Student: The target is a peptidoglycan-recognition protein from the scallop Argopecten irradians, and the site is mostly loops, with a helical stretch at one edge.

Target sequence: MGFSLIVGGTSDRICDNIHVISRDDWGARSPTTRSGLSDPVNMFLVHHTATDTCDDVSSCSSILRGIQNYHINNKEWSDIGYSFLIGGDGQVYEGRGWGVVGAHTYNYNRRGYAVSFIGNFETTLPSTRARNAARALIQCGVDKGHINEDYTLHGHRDADRRVHPTVCPGQRLYDEISTWPHFDSNVPR

Starting minibinder, 67 residues: MNYRIERRDQRKMLLFDLAEAALRNPGGAPEFYRAVRALLPQAEDEEERRAIERLAARYERRRRAAQ

Predicted starting complex, target first:
Amino acid sequence: MGFSLIVGGTSDRICDNIHVISRDDWGARSPTTRSGLSDPVNMFLVHHTATDTCDDVSSCSSILRGIQNYHINNKEWSDIGYSFLIGGDGQVYEGRGWGVVGAHTYNYNRRGYAVSFIGNFETTLPSTRARNAARALIQCGVDKGHINEDYTLHGHRDADRRVHPTVCPGQRLYDEISTWPHFDSNVPR
Amino acid sequence: MNYRIERRDQRKMLLFDLAEAALRNPGGAPEFYRAVRALLPQAEDEEERRAIERLAARYERRRRAAQ
Repeated sequence: MGFSLIVGGTSDRICDNIHVISRDDWGARSPTTRSGLSDPVNMFLVHHTATDTCDDVSSCSSILRGIQNYHINNKEWSDIGYSFLIGGDGQVYEGRGWGVVGAHTYNYNRRGYAVSFIGNFETTLPSTRARNAARALIQCGVDKGHINEDYTLHGHRDADRRVHPTVCPGQRLYDEISTWPHFDSNVPR
Repeated sequence: MNYRIERRDQRKMLLFDLAEAALRNPGGAPEFYRAVRALLPQAEDEEERRAIERLAARYERRRRAAQ
């Protein structure tokens, strides 16, 4: 599958066509601490949550609250670790957001933002809507100056191969993102 | 930018991952405990110190339950 262009009038208004489901709308807990991240970043990381999938705001919000509880209560993190998440409904859900240091990729939390696709994508792909939303989100990040134009895109597994090996974001999704613009299996030093 | 806060969650990411690895392969327990000892003095405040201690206690409970 190749790169898809999302057009809502003119192509330079991609951010106007992205609606982000807010933390309040999905019922997020307040973070225990937050750390600011200076934009722009040079990397963007793709994860999957390895949970069940969801296809509407209600079911996706329930999964998000569960993930946040696991990250805060069990892992002792400050908040849900991802910058954003994307459901099978094609909606973008606010995690930590732009301008905030994440807890998604060991040693790279200050070097990149991350999106996590809700589900387990070892053998299946996220929906077309979800994949289009991710590409639109990244381009919006570039357009707004959160992400450098010359950024590199990586799967989670590319960044933590030696210290924290992982199969994330799942083999099927990994194969898909390896065809996306800016993909690089080698993370910058 | 506050590098200490960024390091805060990273310390706990490392400890959690080492604990999970040690539960799968008990020969990893010494490395987990070495990491706890090394990271406790680096805690930013008492809340983080307690969080690291809770991670160690969680590992101990899960190790016993897996016997």

How do they meet?

Tutor: Mainly through the binder's first helix, with help from its opening loop and third helix. Every structure and outcome we discuss is computed, not measured.

Student: The first mutant is Phe16Leu. In helix 1, the binder's Phe16 rests against target Asn74 and Lys75. Is this a predicted improvement or a regression from the start?

Tutor: A large regression, with no reliable bound pose. Leucine is still hydrophobic, but probably cannot cover those side chains as a broad, flat ring does.

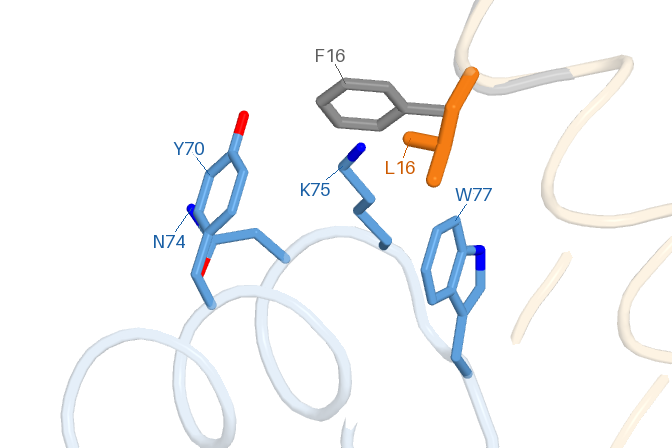
Phe16Leu is laid onto the earlier pose near target Asn74 and Lys75, with the old side chain gray, the new one orange and target residues blue. Each close-up shows one of several predicted models, with close polar atoms joined by dashes; the discussion ignores those that don't recur across predictions.

Student: Leu14, on the same helix, touches target Tyr106. Is Leu14Phe an upgrade?

Tutor: No, a predicted downgrade. The ring touches target Tyr106 and Val163, while binder Glu6 loses target Val101. The extra bulk may shift how the binder sits.

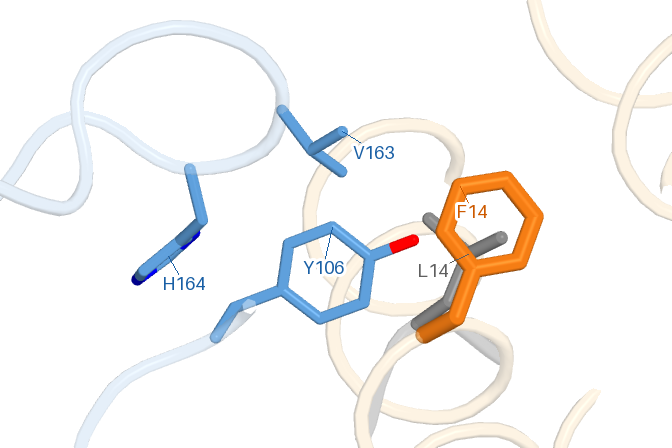
Leu14Phe is shown with target Tyr106, Val163 and His164.

Student: Gln10 in helix 1 touches target Tyr106 and hydrogen-bonds to Asn107, while Glu47 in helix 3 grazes target Thr32. Does Gln10Glu+Glu47Arg favor binding or disfavor it?

Tutor: It is predicted to favor it, and becomes the best design so far. Glu10 keeps the target's Tyr106 contact and Asn107 backbone bond, and trades the Asn107 side-chain bond for one to Asn109. Arg47 still only grazes Thr32, and binder Arg8 now meets target Thr33. This pair alone cannot show which replacement helps.

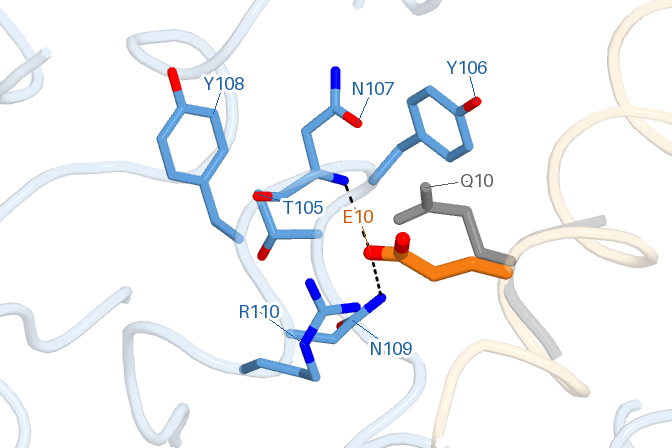
Gln10Glu is shown beside the target loop from Thr105 to Arg110.

Student: Leu55 in helix 3 leans on target Glu76. Does Leu55Tyr compromise binding relative to that new design?

Tutor: Yes, severely, in the prediction. Tyrosine instead contacts target Lys75 and hydrogen-bonds to its backbone. Binder Ile5 gains target Tyr106, but binder Arg54 loses its packing against Glu76. The larger ring seems to disrupt the fit around Glu76.

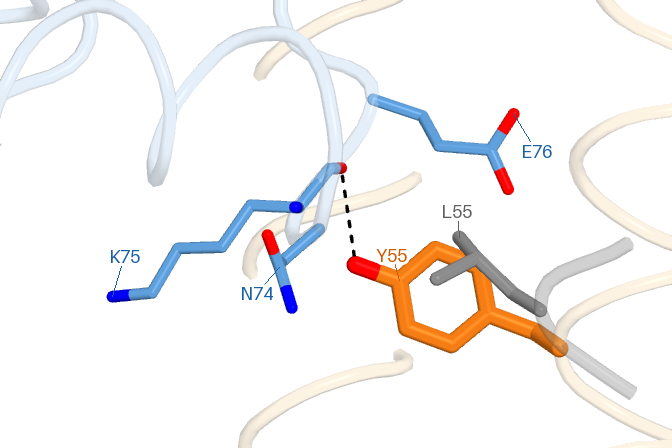
Leu55Tyr is shown with target Asn74, Lys75 and Glu76.

Student: Glu6, in the binder's opening loop, now lies against target Ser35 and Val101. Is Glu6Ala favorable or unfavorable?

Tutor: Favorable, as modelled, so it is carried forward. Alanine only brushes target Tyr106, while binder Arg8 gains a hydrogen bond to target Thr33. Perhaps partly burying a carboxylate without a salt bridge costs more than its contacts repay.

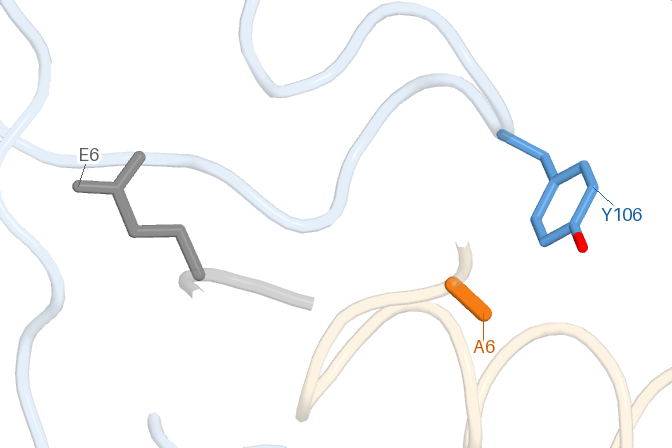
Glu6Ala is shown near target Tyr106, with the old binder laid onto the new pose.

Student: Arg58 in helix 3 scarcely reaches target Asn74. Would skipping Arg58Glu mean missing a better binder?

Tutor: No, predicted binding is about the same, so Arg58 stays. Glutamate finds no lasting contact, suggesting that this position is too peripheral for its charge to matter much.

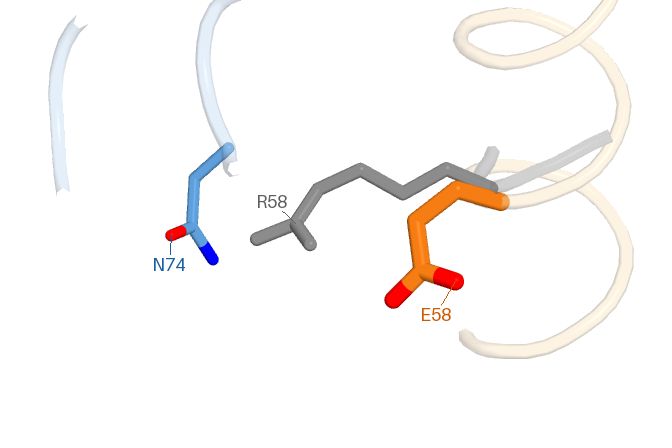
Arg58Glu is shown with target Asn74.

Student: Met13 in helix 1 nestles among target Trp77, Ala103, His104, Thr105 and Tyr106. Is Met13Asp an improvement or a regression?

Tutor: A large predicted regression, leaving no dependable pose. Methionine's long, flexible, nonpolar chain can fit between those residues. Aspartate probably leaves a gap and puts a charge where little water can reach it.

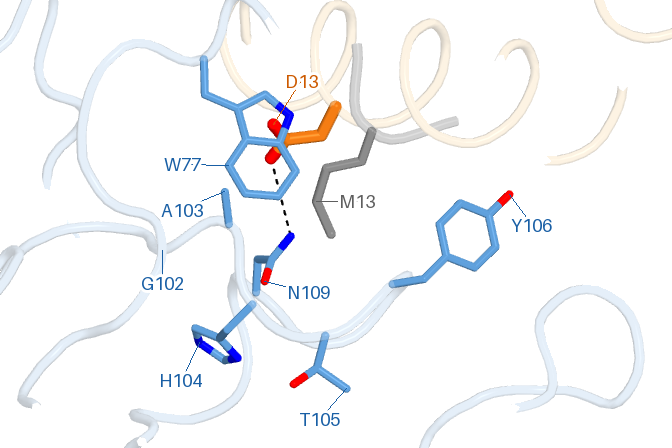
Met13Asp is shown among target residues including Trp77, Ala103 and Tyr106.

Student: Binder Glu10 contacts target Tyr106, Asn107 and Asn109, and now also forms a salt bridge with Arg110. Is Glu10Tyr an upgrade?

Tutor: No, a steep computed downgrade. Tyrosine touches target Tyr106 and hydrogen-bonds to it and Asn107, but loses Asn109 and Arg110. Binder Arg47 settles against target Thr32. This polar loop apparently suits a carboxylate better than a bulky ring.

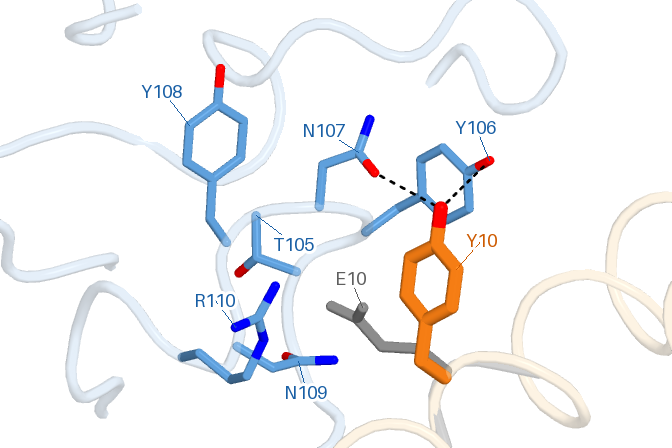
Glu10Tyr is shown with target Tyr106, Asn107, Asn109 and Arg110.

Student: Leu18 in helix 1 touches target Val163. Does Leu18Pro favor binding or disfavor it?

Tutor: It strongly disfavors predicted binding, and no trustworthy pose emerges. Proline lacks the backbone hydrogen needed for helical hydrogen bonding, so it may distort the main binding helix.

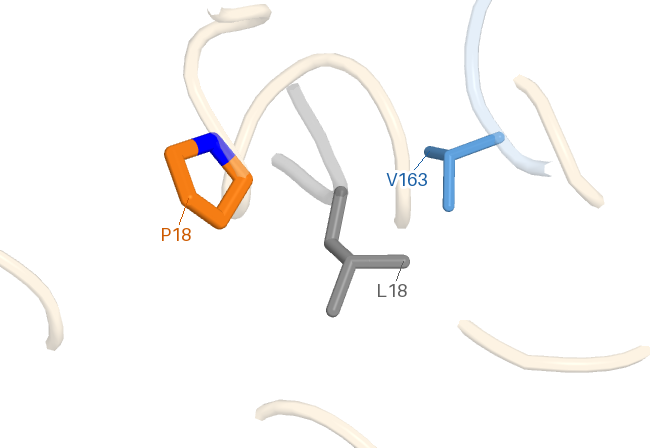
Leu18Pro is laid onto the earlier pose beside target Val163.

Student: Does Leu18Ser, at that same Val163 contact, compromise binding relative to the best design so far?

Tutor: Yes, in the prediction, though less than proline. Serine makes no stable contact, and binder Asp17 leaves target His164 for a salt bridge with Arg162. Losing nonpolar contact with Val163 is the likely cost.

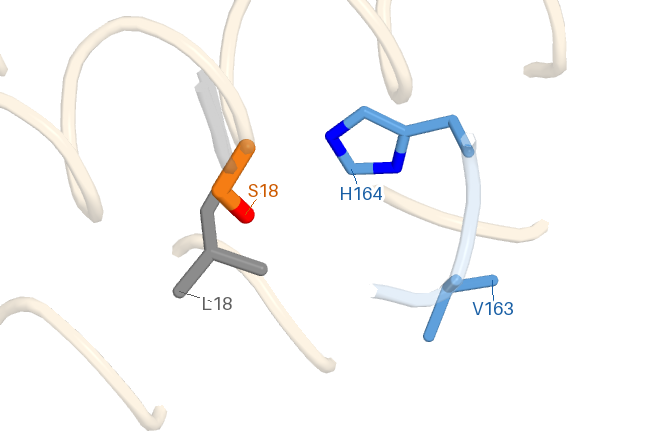
Leu18Ser is shown with target Val163 and His164.

Student: Binder Glu10 bonds to target Asn107, Asn109 and Arg110, and binder Leu14 now touches target Tyr106 and Val163. Is Glu10Leu+Leu14Ala favorable or unfavorable?

Tutor: Very unfavorable, as computed, and the binder cannot be placed reliably. Leucine's side chain cannot hydrogen-bond, and alanine offers less nonpolar surface. Either loss could matter, and this mutant does not separate them.

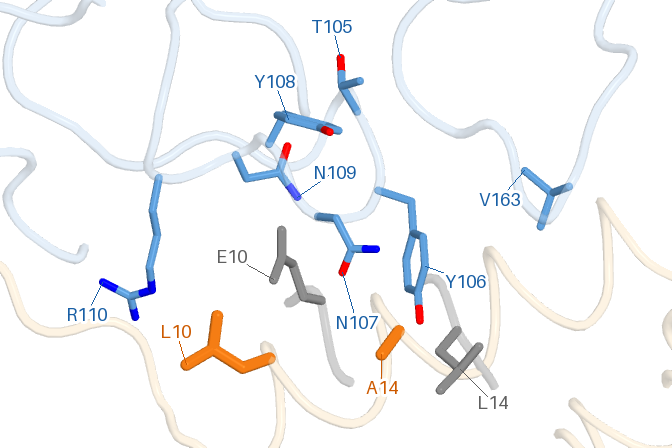
Glu10Leu+Leu14Ala is shown with target Tyr106, Asn107, Asn109, Arg110 and Val163.

Student: Back to binder Arg58, with its glancing contact to target Asn74. Would dropping Arg58Ser mean missing a better binder?

Tutor: No, it is expected to bind about the same, and is not kept. Serine has no steady partner, again suggesting a peripheral position. Binder Glu10 also loses its salt bridge to target Arg110, at no evident cost.

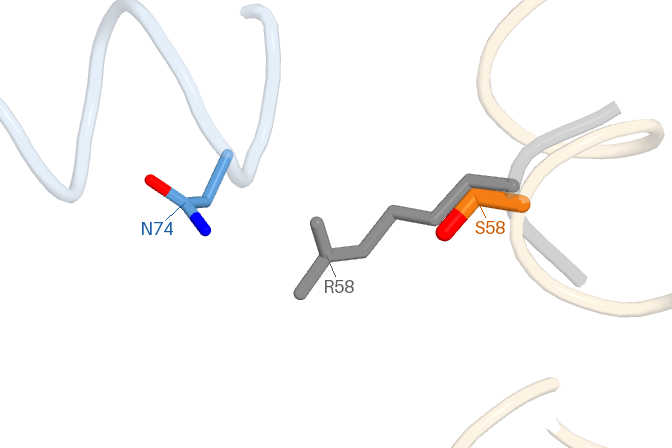
Arg58Ser is shown with target Asn74.

Student: Glu10Gln restores the binder's original residue where glutamate meets target Tyr106, Asn107, Asn109 and Arg110. An improvement or a regression?

Tutor: A predicted regression. Glutamine touches Tyr106 and bonds to Asn107, but loses Asn109 and Arg110. Binder Lys12 gains target Trp77, and binder Arg8 loses its bond to target Thr33. Since Arg47 is still present, this isolates a benefit of Glu10, plausibly its bonding to Asn109.

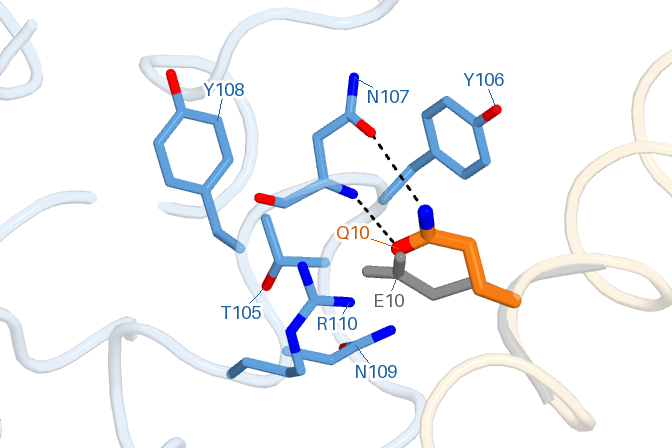
Glu10Gln is shown with target Tyr106, Asn107, Asn109 and Arg110.

Student: Asp17 in helix 1 sits against target His164. Is Asp17Ser an upgrade?

Tutor: No, a sideways move in the prediction, so Asp17 stays. Serine keeps that contact and adds a hydrogen bond to His164, but binder Phe16 loses target Asn74 and binder Leu18 loses target Val163. The gain and losses may cancel.

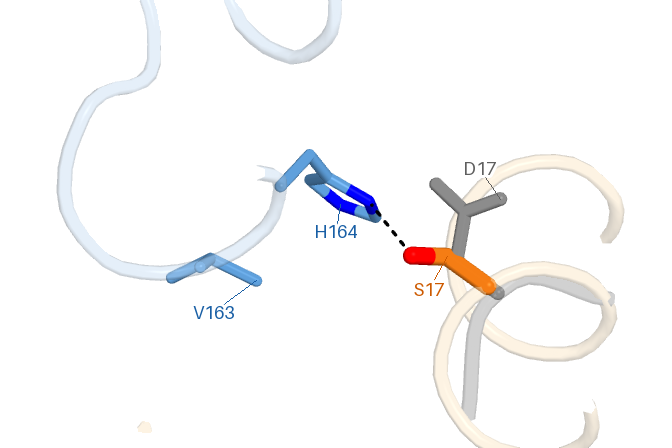
Asp17Ser is shown with target Val163 and His164.

Student: Asp9 in helix 1 touches target Trp77 and Ala103, hydrogen-bonds to Ser78's backbone and side chain, and forms a salt bridge with Arg96. Binder Leu18 touches target Val163. Does Asp9Asn+Leu18Phe favor binding or disfavor it?

Tutor: It is predicted to disfavor it heavily, with no convincing pose. Asparagine lacks the charge that pairs with Arg96, and phenylalanine may crowd Val163. Neither replacement appears alone, so the cause stays uncertain.

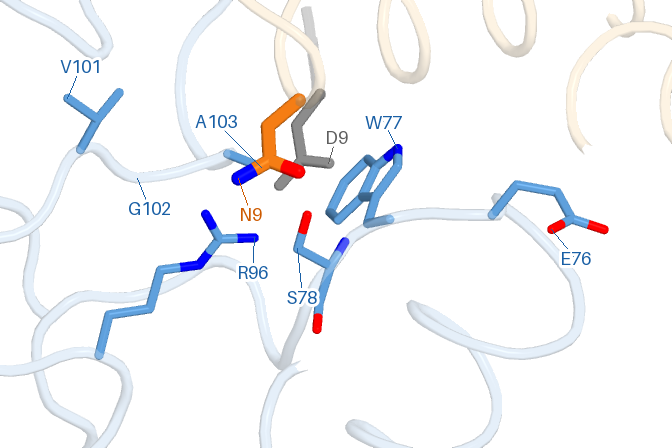
Asp9Asn is laid onto the earlier pose near target Trp77, Ser78, Arg96 and Ala103.

Student: Binder Phe16 still lies against target Asn74 and Lys75. Does Phe16Tyr compromise binding?

Tutor: No, its predicted binding roughly matches the best design so far, which keeps Phe16. Tyrosine retains both contacts and adds a hydrogen bond to target Tyr70. Taken with the leucine result, this suggests that the ring matters and the hydroxyl adds little.

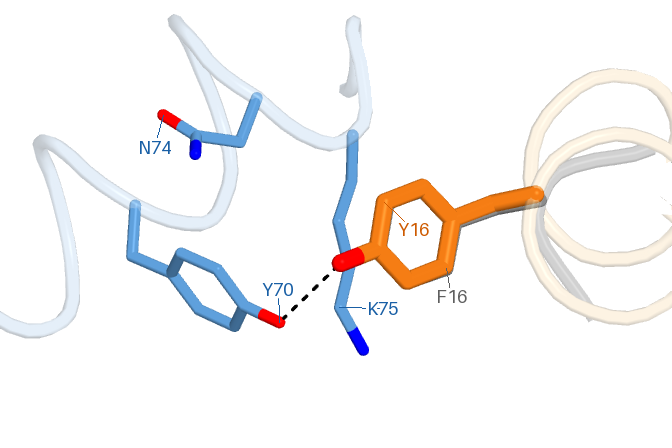
Phe16Tyr is shown with target Tyr70, Asn74 and Lys75.

Student: Arg7, in the binder's opening loop, presses against target Arg110, another positive side chain. Is Arg7Leu favorable or unfavorable?

Tutor: Favorable in the prediction, and it is kept. Leucine fits against target Val101 and Arg110, and binder Ile5 gains target Tyr106. Binder Arg8 loses its hydrogen bond to target Thr33, and binder Glu10 its salt bridge to Arg110. Exchanging charge repulsion for nonpolar contact probably outweighs those losses.

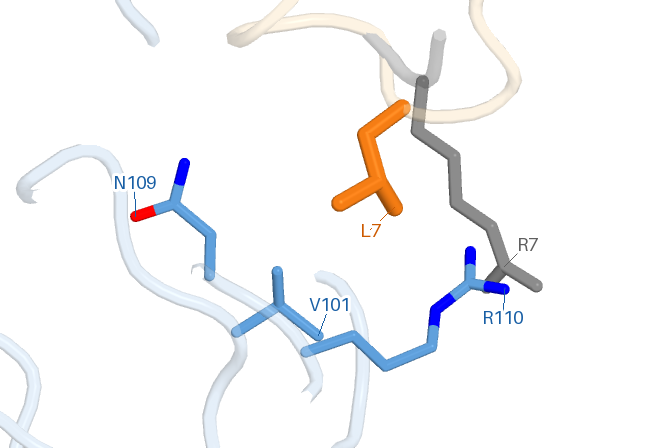
Arg7Leu is shown with target Val101, Asn109 and Arg110.

Student: Which design is best overall?

Tutor: The one carrying Glu6Ala+Arg7Leu+Gln10Glu+Glu47Arg. It is predicted to bind far better than the start, with a confidently modelled interface.

Final sequence: MNYRIALRDERKMLLFDLAEAALRNPGGAPEFYRAVRALLPQAEDERERRAIERLAARYERRRRAAQ

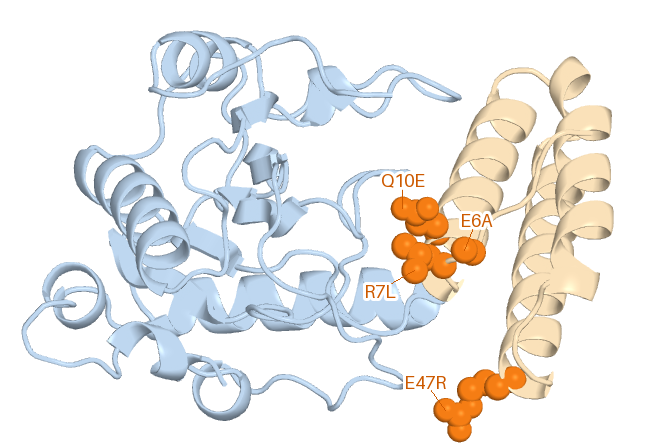
The final complex shows the target in pale blue and the binder in pale orange, with side chains that differ from the start as orange spheres.

Student: So what does this target want from a binder?

Tutor: The predictions favor an interface carried by helix 1, with methionine at 13 between target Trp77 and Tyr106, an aromatic ring at 16 against target Asn74 and Lys75, and leucines at 14 and 18 against target Tyr106 and Val163. They favor glutamate at 10, bonding to target Asn107 and Asn109. Aspartate at 9 looks well matched to target Ser78 and Arg96, though its contribution is never isolated.

In the binder's opening loop, they prefer alanine at 6 and leucine at 7 to the original charged residues. In helix 3, they favor keeping Leu55 alongside Arg54 at target Glu76. Binder positions 17 and 58 tolerate the replacements tried.

They argue against larger rings at 10, 14 or 55, aspartate at 13, leucine at 16, proline or serine at 18, and a positive charge beside target Arg110. An added hydrogen bond does not by itself improve predicted binding, so check which contacts are lost in exchange.